The target was an archaeal ester cyclase with this sequence: MSTEVNRAIVRRFIYAYNTRNLDLFNELVAPGYVDHTHGKKGIEEFRKLFELAFVAFPDWHEEIVDMIAEEDKVWVRVEATGTQTGEWKYMGGSLSPTGNKITMTMVFIWRIAGGKLAEGWEVDSDSDFLNKLGLMDYTEKGKEMFSGE

The starting design was a 93-residue minibinder: SSLGEIYSHIKSGTITADEAYELVDILEEFKDKIPLVIEVEPVSEDTIRIAIVFKEDLALMVTIDKDGNVKSKLLDEEALKALLEEVGFDPDN

The site comprised the target's N-terminal M1 and S2, the helical stretch from E4 to R12, a second helical patch at L24, E27 and L28, and a loop at G114 and G115. The binder covered it with four strands. At one edge, its E39, E41 and R49 gathered around the target's M1. In the middle, its A51, V53 and L58 lay against the target's V5, A8 and I9. At the other edge, its K73 and D76 formed salt bridges with the target's E27 and R12, respectively. All structures and outcomes described here were computed, and none was measured.

The first step combined the replacements A51->Y, V53->W and K73->H, and ranked far worse than the start. The variant could not be placed reliably on the target. A51 and V53 had fitted against the target's M1, V5 and A8, so two aromatic rings may have been too bulky there, though their effect could not be separated from that of the histidine.

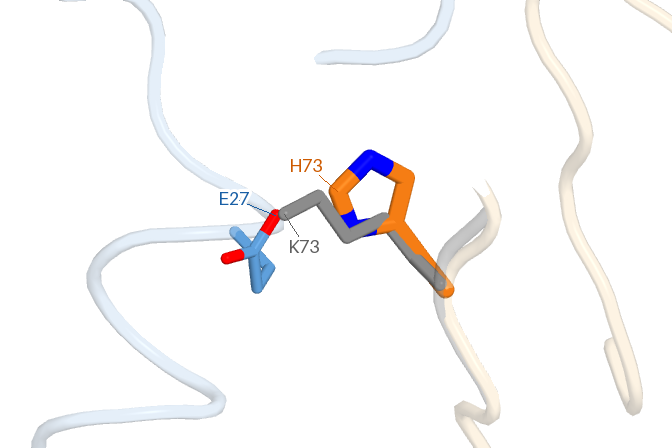
K73->H near the target's E27, overlaid on the earlier pose, with the old side chain gray, the new one orange and the target blue. The close-ups each come from a single predicted structure, whose polar contacts are dashed; some don't hold up in repeat predictions, and the text doesn't count them.

D76->G, made alone, ranked worse. The aspartate had rested against the target's R12 and paired with its charge, whereas glycine hardly reached it. The binder's D57 picked up a salt bridge to the same arginine, but apparently did not make up the difference. Glycine may also have loosened the fourth strand.

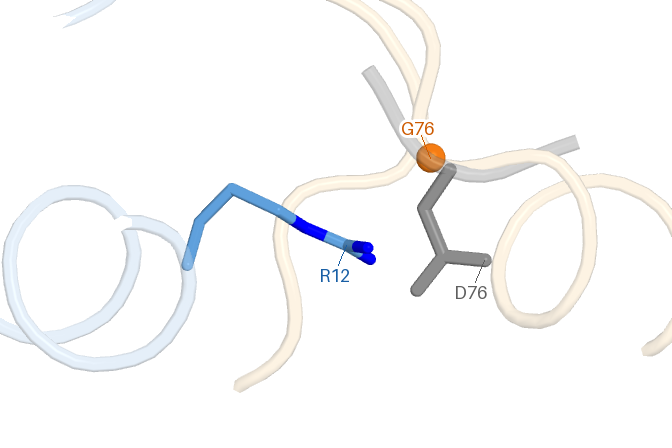
D76->G beside the target's R12.

With E45->D and K73->V, the binder ranked far better, and this became the working design. Position 45, in a loop, had no lasting contact before or after. Valine at 73 gave up the salt bridge to the target's E27 without finding a steady partner, while the neighboring L74 settled onto the target's L24 and L28. Valine favors strands and may have steadied this edge of the sheet, but neither replacement was tested alone.

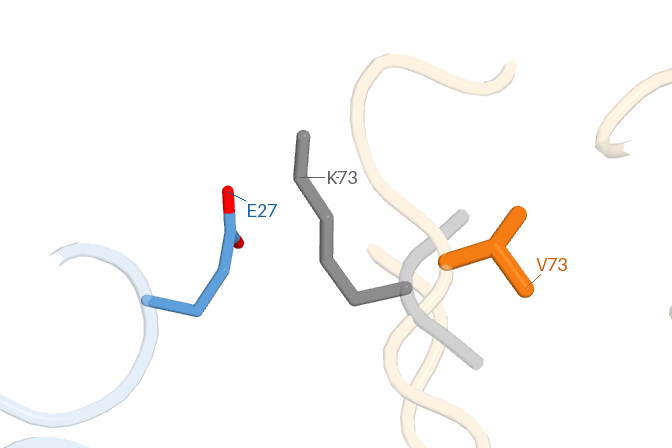
K73->V beside the target's E27.

The next step, L74->V, ranked better and was carried forward. Leucine had touched the target's L24 and L28, and the shorter valine lay against its E27 instead. Elsewhere, the binder's R49 regained the target's M1, and its L58 reached the target's R12. A compact, beta-branched residue perhaps let the whole sheet sit more comfortably.

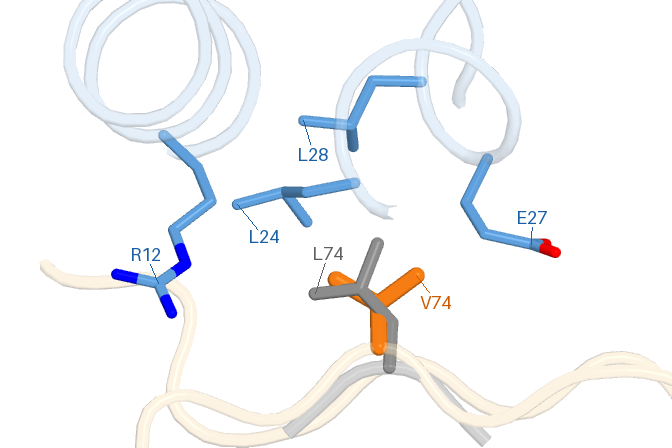
L74->V with the target's R12, L24, E27 and L28.

Pairing E39->Y with L75->G gave a far worse ranking. E39 had hydrogen-bonded to both the backbone and the side chain of the target's S2. Tyrosine stayed in the same place but traded those bonds for one to the backbone of the target's M1. Glycine at 75 kept the main-chain bond to the target's R12, although the binder's L58 came away from the target's I9 and R12. Either the lost S2 bonds or a more flexible fourth strand could have been responsible.

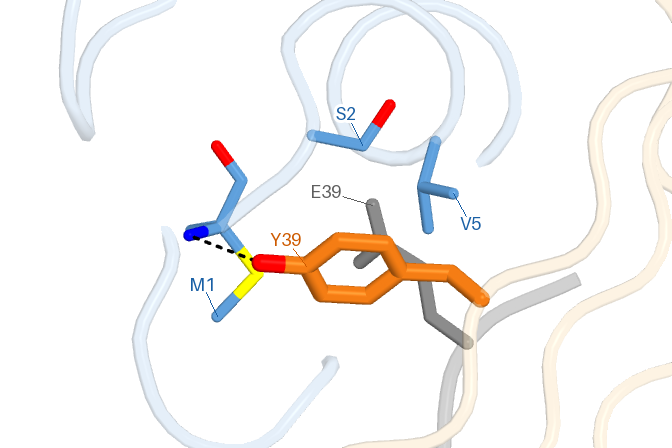
E39->Y with the target's M1, S2 and V5.

E41->D, R49->V and E85->K together ranked better, and all three entered the working design. Aspartate at 41 preserved the packing and backbone hydrogen bond with the target's M1, and position 85, on a helix, made no steady contact either way. R49 had stretched along the target's loop and bonded to the backbone of G114, but this put its positive charge near the target's K116. Valine kept only the contact with M1. Relief of that repulsion is a plausible explanation, though the step did not isolate it.

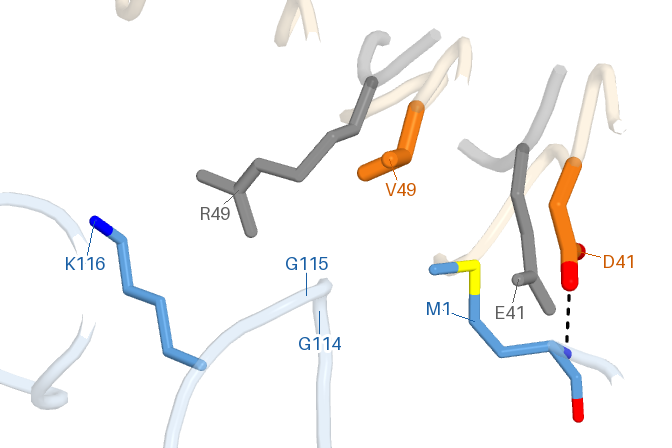
R49->V and E41->D with the target's M1, G114, G115 and K116.

A variant carrying V43->L, D57->P and D76->E ranked far worse. The contacts explained little: leucine still touched the target's M1 and G114, glutamate still paired with its R12, and position 57 remained at the fringe. The binder's L58 did lose its contact with that arginine. Proline lacks a backbone amide hydrogen and may have distorted the third strand just ahead of L58.

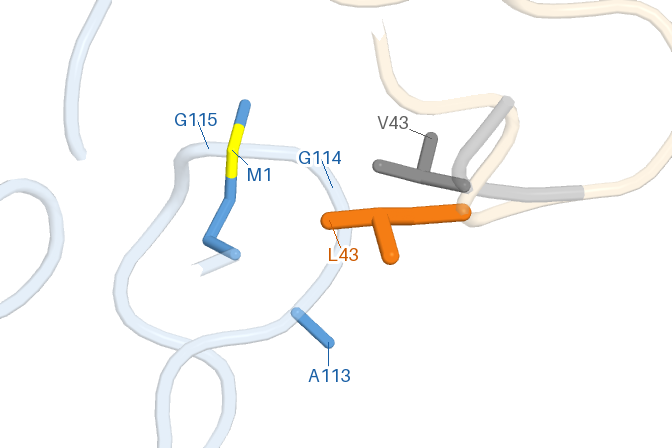
V43->L with the target's M1, A113, G114 and G115.

The combination of E39->G, D41->G and E56->D also came out far worse, and no dependable binding geometry emerged. E56 had only grazed the target's A8 and R11, whereas E39 and D41 had packed and hydrogen-bonded at its N-terminus. Removing both side chains, and leaving two flexible residues in the first strand, seemed the likelier cause.

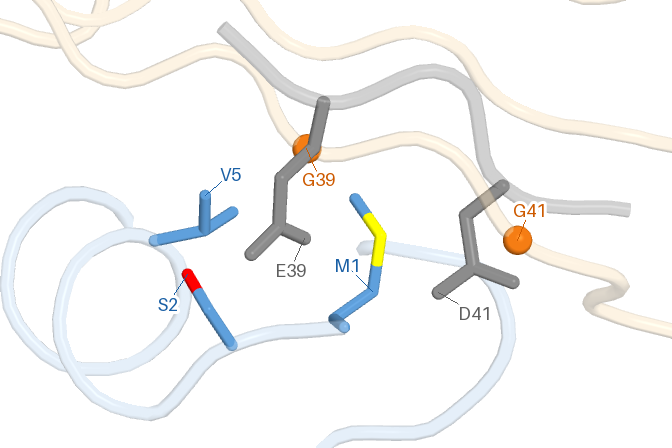
E39->G and D41->G with the target's M1, S2 and V5.

E39->L with D41->L ranked far worse as well, again leaving the binder's placement uncertain. Leucine offered bulk for packing against the target's M1 and V5, but its side chain could not accept the hydrogen bonds that the acids had made. This suggested that the target's N-terminus needed a polar partner as well as cover.

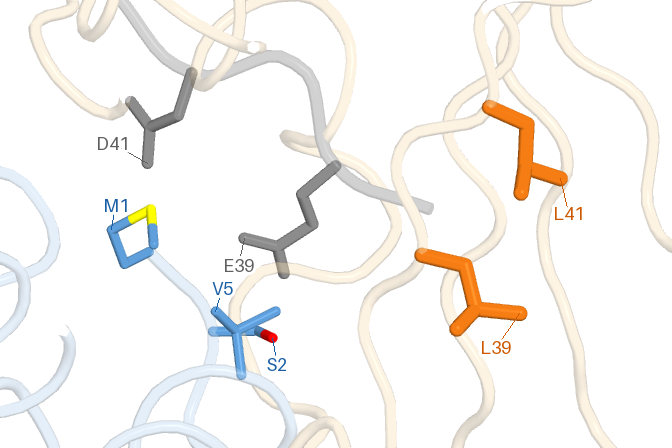
E39->L and D41->L overlaid on the earlier pose, with the target's M1, S2 and V5.

When D41->L was combined with L75->F and D76->P, the result was far worse than the working design. Each position gave up a polar interaction. L41 still touched the target's M1 but without the hydrogen bond, F75 lost the main-chain bond to the target's R12, and P76 lay against that arginine with no charge to offer. A new salt bridge from the binder's D57 to R12 did not rescue the variant, and the cost could not be assigned to any one replacement.

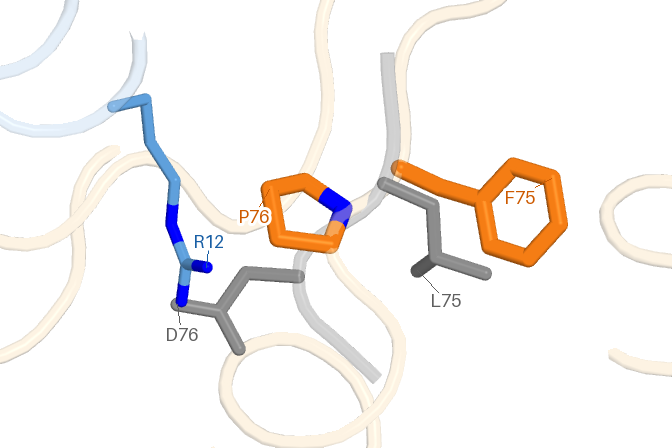
D76->P and L75->F beside the target's R12.

V73->S and L75->Q, both on the fourth strand, ranked far worse. Serine made a hydrogen bond to the target's E27, which valine had scarcely touched, and glutamine retained the backbone bond to its R12. The losses lay elsewhere: the binder's S72, V74 and M61 let go of the target's E27, L28 and I9, respectively. The hydrophobic residues at 73 and 75 may therefore have served mainly to hold the sheet in position.

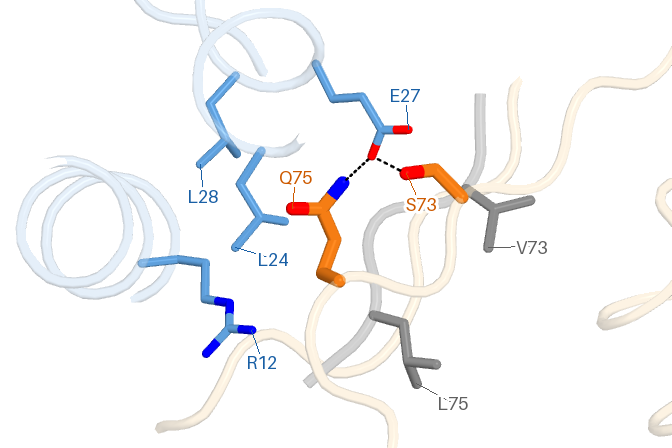
L75->Q and V73->S with the target's R12, L24, E27 and L28.

The single replacement E39->D left the ranking about the same, and the working design kept its glutamate. Aspartate reproduced the packing against the target's M1, S2 and V5, along with the hydrogen bonds to S2. The position evidently tolerated a shorter side chain when the carboxylate remained.

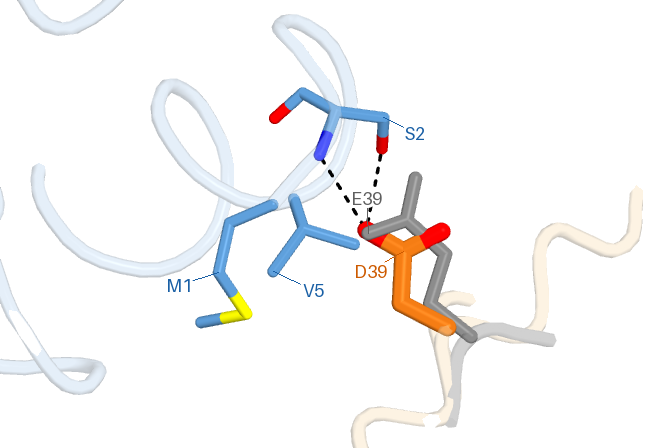
E39->D with the target's M1, S2 and V5.

V37->A, E39->K and V73->E made up the next step, which ranked far worse and yielded no trustworthy pose. Alanine trimmed a side chain that had rested on the target's E4, lysine replaced a hydrogen-bond acceptor at its S2 with a positively charged donor, and glutamate brought a like charge near its E27. Any of these could have contributed.

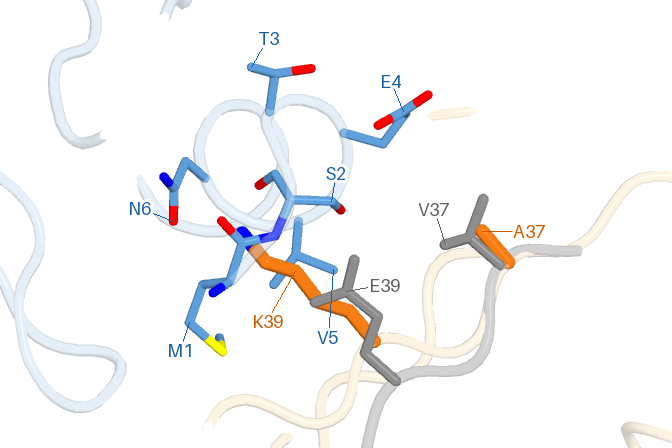
E39->K and V37->A overlaid on the earlier pose, with the target's M1 through N6.

Lengthening two acids, D41->E and D57->E, made no appreciable difference to the ranking, and neither was kept. E41 touched the target's M1 without the backbone hydrogen bond, while E57 remained marginal beside its A8 and R11. The bond from position 41 may have been dispensable, or its loss offset by a new salt bridge between the binder's E56 and the target's R7.

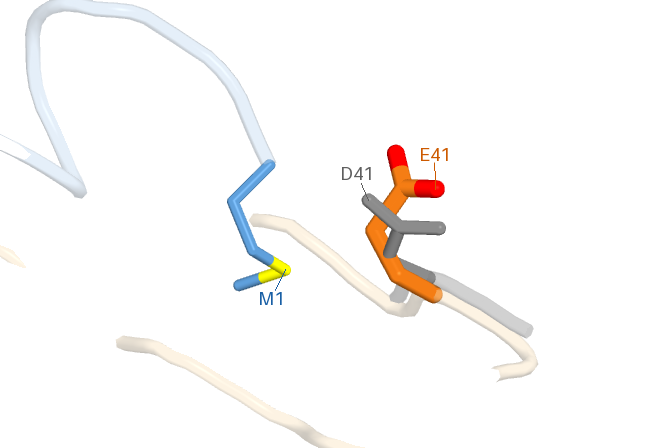
D41->E beside the target's M1.

With E39->N, D57->Y and M61->I, the design ranked worse. Asparagine preserved the packing and the hydrogen bonds at the target's S2, but carried no charge. Tyrosine came to lie against the target's R11, and isoleucine held its I9 while losing its G115. The binder's S72 also lost its bond to the target's E27. The missing charge or the shorter reach at 61 might have mattered, but the step could not distinguish them.

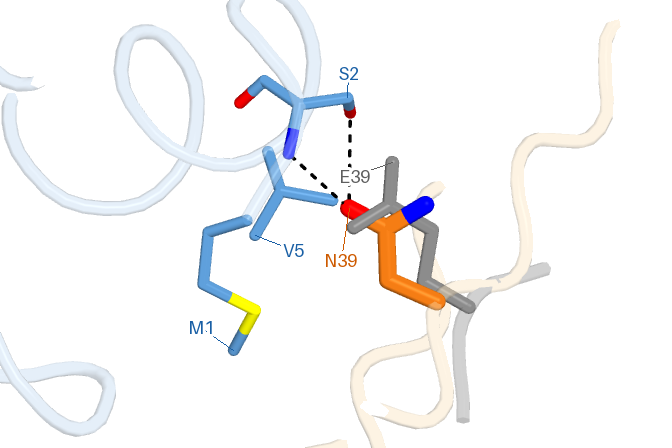
E39->N with the target's M1, S2 and V5.

V37->I ranked about level with the working design and was not adopted. Both side chains rested against the target's E4, and the extra carbon found no new partner.

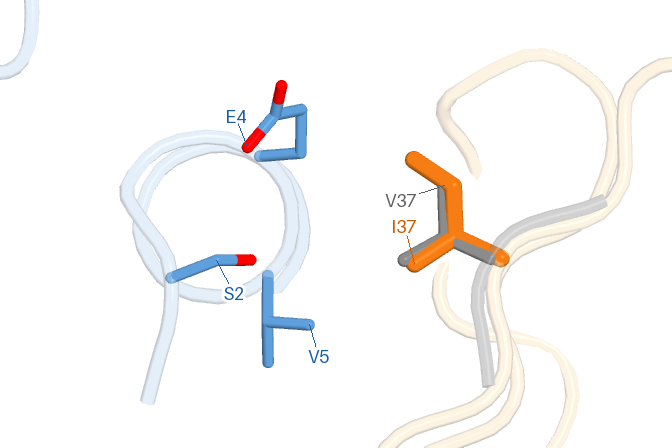
V37->I with the target's S2, E4 and V5.

The best design overall was thus the one from the sixth step, carrying E41->D, E45->D, R49->V, K73->V, L74->V and E85->K. It ranked far better than the start, and its interface was predicted with confidence. Its sequence was: SSLGEIYSHIKSGTITADEAYELVDILEEFKDKIPLVIEVDPVSDDTIVIAIVFKEDLALMVTIDKDGNVKSVVLDEEALKALLKEVGFDPDN

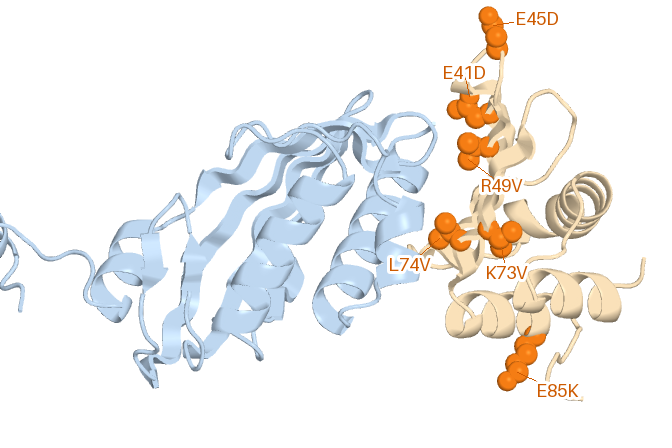
The final complex, with the target pale blue, the binder pale orange and the side chains that differ from the start as orange spheres.

Taken together, the predictions favored a sheet with a hydrophobic middle and an acid at each edge. At the target's M1 and S2, they favored glutamate or aspartate at binder position 39, supported by another acid at 41. At the target's R12, they favored aspartate at 76 beside a backbone hydrogen bond from L75. Between these edges, the binder's A51, V53, L58 and M61 covered the target's V5, A8 and I9, its V43 and V49 met the target's M1, and valine or isoleucine at 37 lay against the target's E4. On the fourth strand, the best-ranked arrangement had valines at 73 and 74, with S72 bonded to the target's E27.

The predictions disfavored glycine at 76. Less certainly, because these replacements came in combinations, they also argued against aromatic bulk at 51 and 53, non-acidic residues at 39 and 41, a positive charge at 49 near the target's K116, polar residues at 73 and 75, and glycine or proline in the contacting strands.